Changes to a minibinder against the fibronectin type-III domain of human myomesin-3

Target, myomesin-3 fibronectin type-III domain: PPYDVRASEVRATSLVLQWEPPLYMGAGPVTGYHVSFQEEGSEQWKPVTPGPISGTHLRVSDLQPGKSYVFQVQAMNSAGLGQPSMPTDPVLLEDK

Starting binder: SRRARRRIRRLERRVRRDLDREIRRVRAEFGPEVAEPLERARRIFDRFMARAPAVIASGSPAKVERFLRKLDGLGRDTAEDTPGIMAAAAQ

A model of the two together, with the target as the first chain:
């Protein structure tokens, strides 16, 4: 799985996620990452982006101020999605 | 306090020992290039452990429990990945 998923540059409606690539991918090289979020208290994971992204960082936007979110990342290769990362701690959206 | 610091240090020592042992073994058997993913895990571990003083100072049992779960998970994930790293190098 991806390692050390963490948030930074937190603003009222956005933040930056960063992570480390997996140590090992069985079926071949990483072709992209699937990023998901969950509102604190919700059990439902939703995609952050409509499709996979190619980097190891992403500015997540269109979040609601005053809400807390949890994120996770899955690496993809030609065989599909890998095991999800450990989720982040809840991140409160606020400006400053 | 003292209890949170002791719990974190005990797990840190176990994870560090296991990871360093695996790095030495893989490096000796397969060379430094094959060991590089484990060396990267060691750097991730170091960065993660740099957060421990703030977690201890927070006085929050919930933050300590989450930190311990993440530390244990880092150790387990690296141990589970090591066989695949070695097998890929053998190909």
């Amino acid at each position: 799985p991806p390692y050390d998923v963490r948030a930074s540059e937190v603003r009222a409606t956005s933040l930056v996620l960063q992570w480390e690539p997996p140590l090992y991918m069985g079926a071949g090289p990483v072709t992209g990452y699937h990023v998901s979020f969950q509102e604190e208290g919700s059990e439902q994971w939703k995609p952050v982006t409509p499709g996979p992204i190619s980097g190891t960082h992403l500015r997540v936007s269109d979040l609601q101020p005053g809400k807390s979110y949890v994120f996770q990342v899955q690496a993809m290769n030609s065989a599909g999605l890998g095991q999800p990362s450990m989720p982040t701690d809840p991140v409160l959206l606020e400006d400053k | 306090s003292r209890r949170a610091r002791r719990r974190i240090r005990r797990l840190e020592r176990r994870v560090r020992r296991d990871l360093d042992r695996e790095i030495r073994r893989v490096r000796a058997e397969f060379g430094p290039e094959v060991a590089e993913p484990l060396e990267r895990a060691r750097r991730i571990f170091d960065r993660f452990m740099a957060r421990a003083p703030a977690v201890i100072a927070s006085g929050s049992p919930a933050k300590v429990e989450r930190f311990l779960r993440k530390l244990d998970g880092l150790g387990r994930d690296t141990a589970e990945d090591t066989p695949g790293i070695m097998a890929a190098a053998a190909q």

Every structure and binding outcome described here was computed, and none was measured.

1. D77F + I85F, both in the binder's third helix, lowered predicted affinity. Asp77 had rested against the target's Tyr3 and made a backbone hydrogen bond to it, while Ile85 had touched the target's Tyr24. With two phenylalanines there, the model could not place the binder reliably, so the fault could not be traced to either. The starting design remained the incumbent.

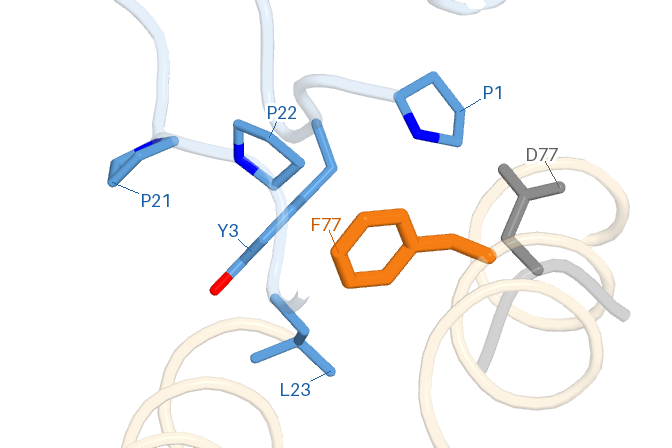
D77F near the target's Pro1, Tyr3 and Leu23, with the old side chain gray, the new one orange and target residues blue. Each close-up shows one of several predicted models, with close polar atoms joined by dashes; the text counts only contacts that most of the models share.

2. T78W + I85F outperformed the incumbent in silico by a wide margin. In helix 3, Trp78 kept the threonine's contacts with the target's Tyr3 and Leu23 but not its backbone hydrogen bond, and position 85 switched from the target's Tyr24 to Leu23. The binder's Leu38 and Leu74 also reached that Leu23 and Tyr3, respectively, and its Arg40 traded contacts with the target's Pro21 and Pro22 for a salt bridge to Glu20. Better burial of these hydrophobic loop residues probably helped. Both changes were carried forward.

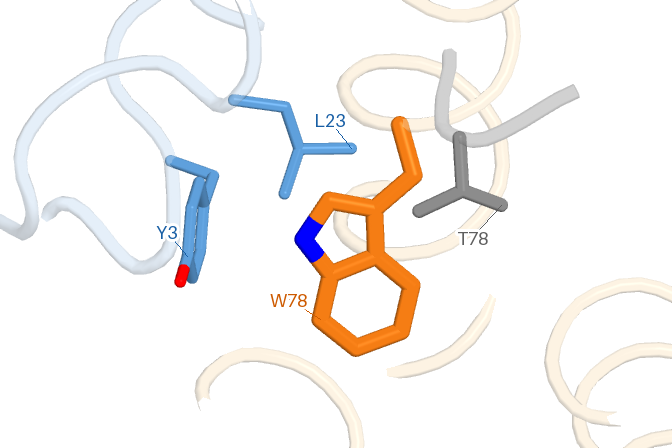
T78W beside the target's Tyr3 and Leu23.

3. With I44R + L74D, the binder was far less likely to bind, by the model. Ile44 in helix 2 had lain against the target's Tyr3 and Glu20, and Leu74 in helix 3 against its Tyr3 and Asp4. The variant put two charges beside one aromatic ring and had no dependable binding position. Either change could have been responsible, and neither was kept.

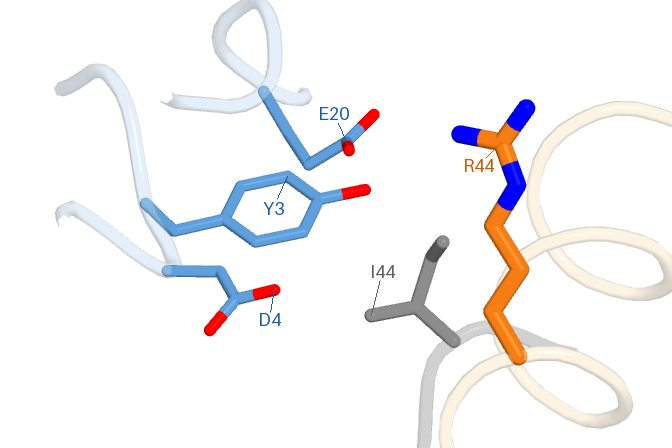
I44R laid onto the earlier design's pose, with the target's Tyr3, Asp4 and Glu20.

4. I44R + D77F underperformed badly in silico and was dropped. In the incumbent, Asp77 touched the target's Pro1, Tyr3, Ser85 and Met86 and hydrogen-bonded to the Met86 backbone. The variant's placement was too uncertain to show what replaced those contacts. Arg44 was shared with the previous variant, suggesting that a long, charged side chain was a poor substitute for isoleucine beside the target's Tyr3.

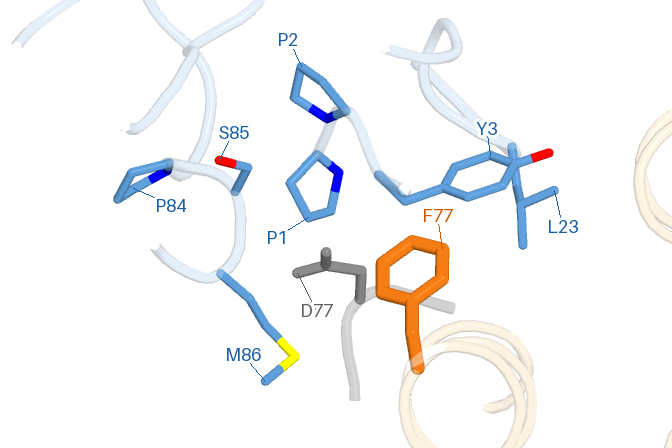
D77F among the target's Pro1, Tyr3, Ser85 and Met86.

5. Predicted affinity was lower for D77Y + D81Y. Tyr77 hydrogen-bonded to the backbone of the target's Pro1 and Leu23 but gave up its Ser85 and Met86. One turn along helix 3, Asp81 had bonded to the target's Leu23 backbone and touched Tyr24; Tyr81 lost both interactions, lying against Pro1 and Leu23 and bonding to Gln83. The salt bridge from the binder's Arg69 to the target's Asp89 also disappeared. The new bonds apparently did not repay these losses, and the incumbent stayed.

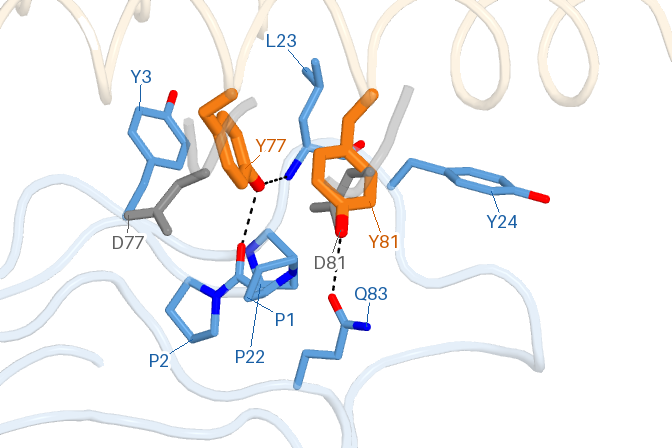
D77Y and D81Y with the target's Pro1, Tyr3, Leu23, Tyr24 and Gln83.

6. L74D + D77F made the binder more likely to bind, by the model. Asp74 still touched the target's Tyr3 and added a hydrogen bond to its Asp4 backbone. Phe77 lay over the target's Pro1, Ser85 and Met86, a largely nonpolar surface suited to a ring. The binder's Arg47 gained a salt bridge to the target's Asp4, and Arg66 replaced Arg69 as the partner of its Asp89, although Trp78 lost the target's Leu23. Both changes had appeared in losing variants, so their value seemed to depend on the surrounding residues. This variant became the incumbent.

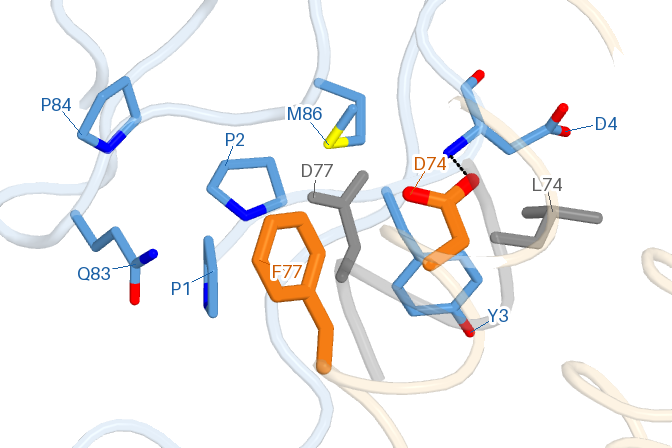
L74D and D77F with the target's Pro1, Tyr3, Asp4 and Met86.

7. E22D + I44R gave a much lower predicted affinity and was discarded. The binder's Glu22, in helix 1, had no steady contact with the target, whereas Ile44 now touched the target's Tyr3, Asp4 and Glu20. Once again the model found no trustworthy arrangement, making Arg44 the likelier cause. Two nearby acids were apparently not enough to make a positive charge welcome there.

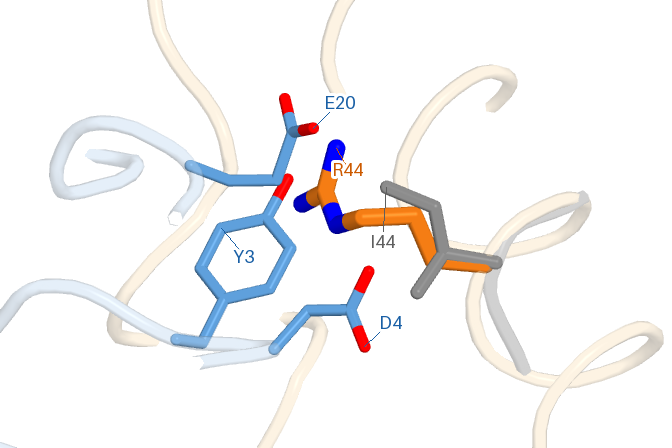
I44R superimposed on the earlier design's pose beside the target's Tyr3, Asp4 and Glu20.

8. R40I + K70G fell far behind the incumbent in silico. Isoleucine could not reproduce the salt bridge from Arg40, in helix 2, to the target's Glu20. Lys70 had only grazed the target's Val5 and its stretch from Met86 to Thr88, but glycine is flexible and may have weakened helix 3. No reliable complex emerged to distinguish these explanations, and both changes were left behind.

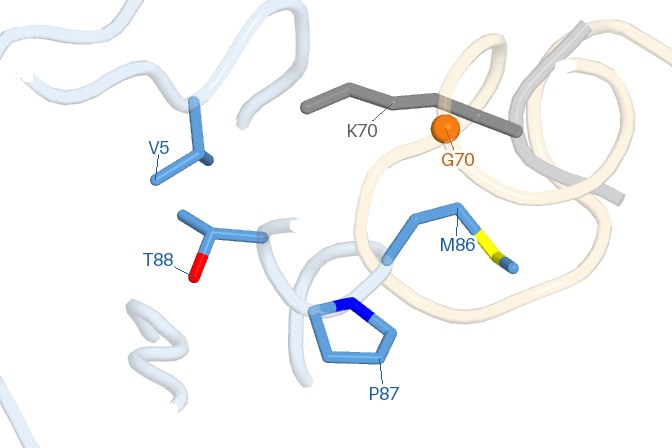
K70G laid onto the earlier design's pose, near the target's Val5, Met86, Pro87 and Thr88.

9. The model rated R40E + T82S much less likely to bind, so the incumbent stood. Thr82 in helix 3 had only brushed the target's Leu23, and serine was a modest change. Glu40, however, reversed the charge that had paired with the target's Glu20. The binder's position became uncertain, as it had with Ile40, consistent with that salt bridge helping to anchor helix 2.

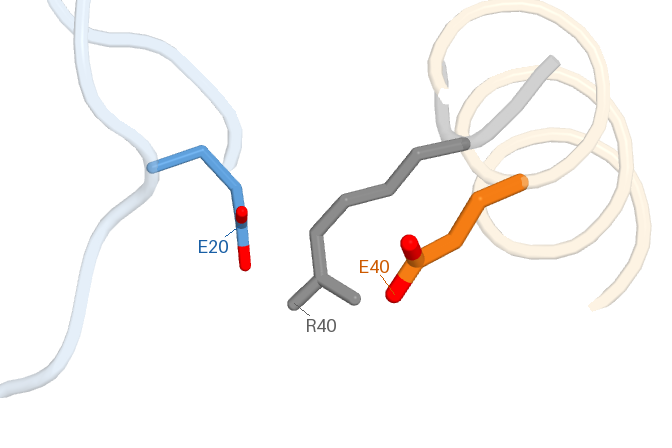
R40E placed on the earlier design's pose, with the target's Glu20.

10. G73W + F85L sharply lowered predicted affinity and was not retained. Trp73 in helix 3 reached the target's Ser85 and Met86, where glycine had hardly touched Met86. But the binder's Asp74 lost its hold on the target's Tyr3 and Asp4, and Arg66 lost the target's Pro90. Leu85 only skimmed the target's Leu23 and Tyr24, where phenylalanine had sat firmly on Leu23. The bulky tryptophan may have displaced the helix, or the smaller leucine may have loosened its end.

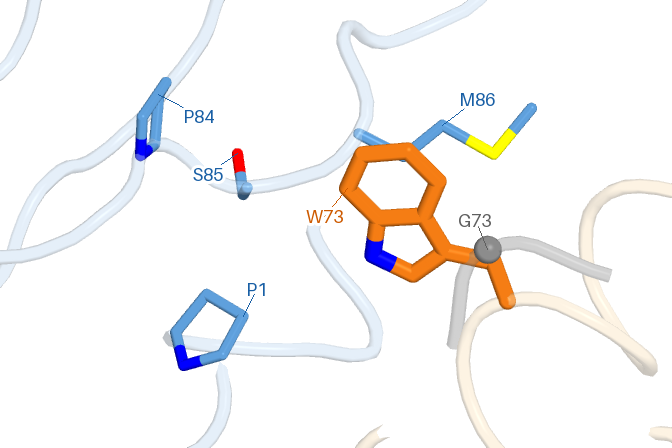
G73W beside the target's Pro1, Pro84, Ser85 and Met86.

11. D81N + F85Y underperformed the incumbent heavily in silico. Asp81 had rested on the target's Leu23 and Tyr24, but Asn81 made only glancing contact with its Pro1 and Tyr24. Tyr85 likewise hardly reached the target's Leu23 and Tyr24. Although the binder's Trp78 regained that Leu23, two chemically small changes seemed to have loosened the grip on this loop, and neither was kept.

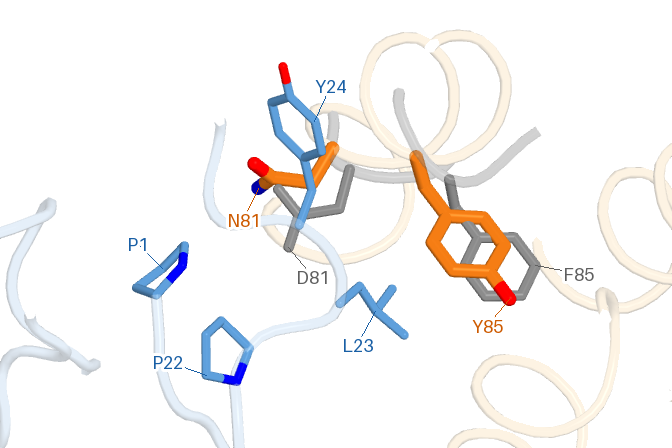
D81N and F85Y near the target's Pro1, Pro22, Leu23 and Tyr24.

12. D18R + E22D raised predicted affinity. Both positions lay in the binder's first helix, and neither had a steady target contact before or after, so the contacts did not explain the gain. A more positive net charge or an effect on the binder's fold was possible, but speculative. Both changes joined the incumbent, and the result strengthened the suspicion that Arg44 had sunk variant 7.

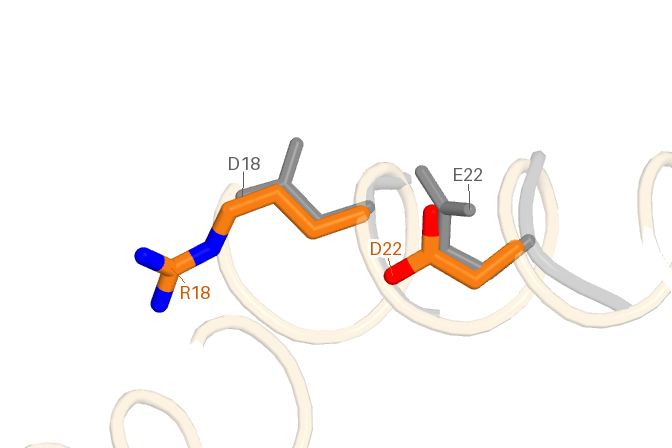
D18R and E22D, with no target residue close enough to be drawn.

13. K70R + F77Q left the binder far less likely to bind, by the model. Lys70 in this incumbent formed a salt bridge with the target's Asp89, while Arg70 bonded to its Val5 backbone instead. Gln77 kept the target's Pro1 but lost Ser85 and Met86, as might be expected when a polar chain replaces a broad nonpolar ring. The binder's Asp74 also lost its bond to the target's Asp4. The variant was set aside.

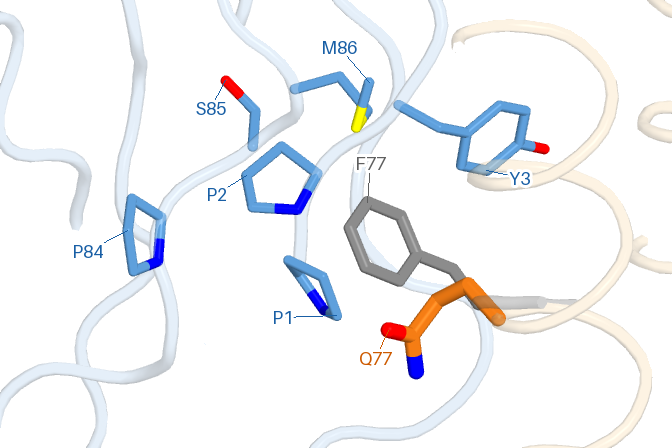
F77Q with the target's Pro1, Tyr3, Ser85 and Met86.

14. For I44N + R66Y, predicted affinity was much lower. Asparagine put a polar amide where Ile44 had met the target's Tyr3, Asp4 and Glu20. Tyrosine removed the charge of Arg66 in helix 3, which had paired with the target's Asp89 and leaned on its Pro90. With two separate parts of the interface altered and no dependable docking, the blame could not be divided. The incumbent was unchanged.

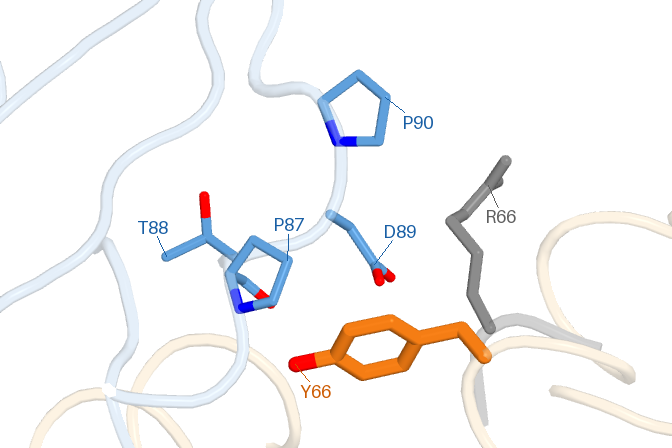
R66Y laid onto the earlier design's pose, with the target's Pro87, Thr88, Asp89 and Pro90.

15. L38E + I44V, both in helix 2, underperformed by a large margin in silico and went no further. Leu38 had touched the target's Leu23, a poor partner for a charged glutamate. Val44 stayed hydrophobic but offered one carbon fewer to the target's Tyr3, Asp4 and Glu20. The model could not settle on a placement, and the glutamate left it unclear whether valine alone would have been tolerated.

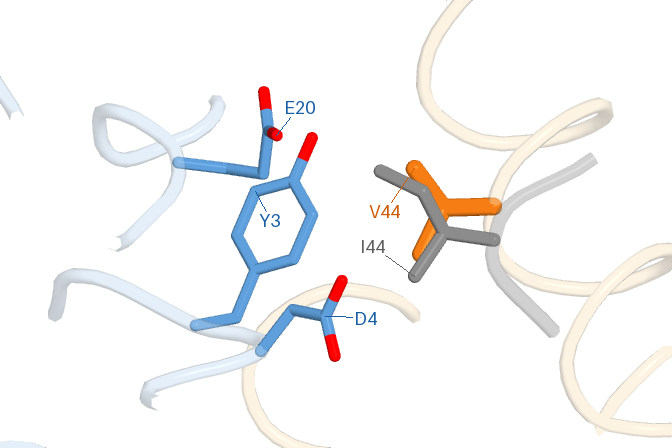
I44V beside the target's Tyr3, Asp4 and Glu20.

16. F77N + D81V was much less likely to bind, by the model, and was rejected. Asn77, like Gln77, held only the target's Pro1 and gave up Ser85 and Met86. Val81 preserved the contacts with the target's Leu23 and Tyr24, which pointed more toward position 77. The binder's Leu38 lost the target's Leu23, and its Asp74 again lost the bond to Asp4, hinting that the ring at 77 helped hold neighboring contacts in place.

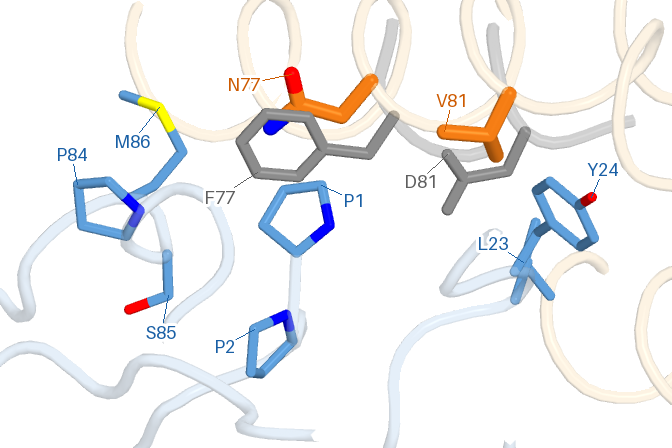
F77N and D81V with the target's Pro1, Leu23, Tyr24, Ser85 and Met86.

17. A41F + R69E brought a large drop in predicted affinity. Phe41 in helix 2 made fuller contact with the target's Tyr3 than alanine had, while position 69 in helix 3 only grazed the target's Met86 either way. However, the binder's Leu38 lost the target's Leu23, and Arg66 and Lys70 lost a contact and a salt bridge, respectively, with its Asp89. The ring may have crowded the interface, or the new acid may have disturbed the nearby charge pairs. Neither change was kept.

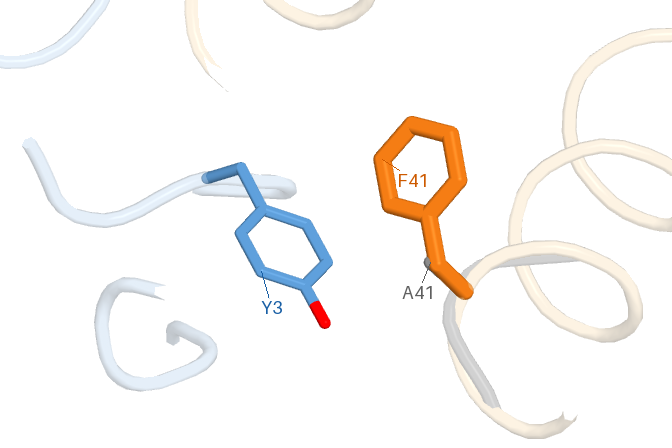
A41F beside the target's Tyr3.

The best design was variant 12, carrying D18R + E22D + L74D + D77F + T78W + I85F. It far outperformed the starting binder in silico, and its interface was modelled with confidence.

Final binder: SRRARRRIRRLERRVRRRLDRDIRRVRAEFGPEVAEPLERARRIFDRFMARAPAVIASGSPAKVERFLRKLDGDGRFWAEDTPGFMAAAAQ

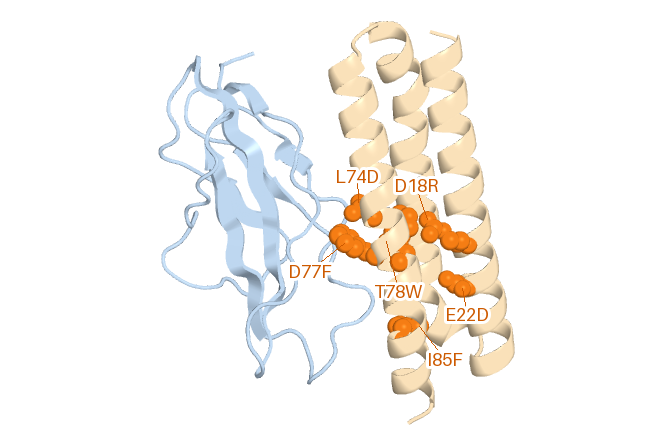
The whole final complex, with the target pale blue, the binder pale orange and side chains that differ from the start as orange spheres.

The predictions favored a binder that covered the target's loops with helices 2 and 3. Around the target's Tyr3 they favored hydrophobic Ile44 and aromatic Trp78, with Asp74 bonding to the target's Asp4 backbone. Phe77 suited the target's Pro1, Ser85 and Met86 when accompanied by Asp74 and Trp78. The binder's Leu38 and Phe85 supplied nonpolar contact to the target's Leu23, while Asp81 touched both Leu23 and Tyr24, and Ala88 touched Tyr24. Positive side chains matched the target's acids: Arg40 with Glu20, Arg47 with Asp4 despite the nearby target Arg6, and Arg66 and Lys70 with Asp89.

Because changes always came in pairs, the warnings for individual binder positions remained inferences. The predictions disfavored replacing Ile44, especially with arginine, removing the positive charge at 40, 66 or 70, putting an acid at 38 or 69, exchanging Phe77 for an amide, and exchanging Phe85 for leucine or tyrosine. They also weighed against large rings at 41 and 73, where added contact came with the loss of established interactions.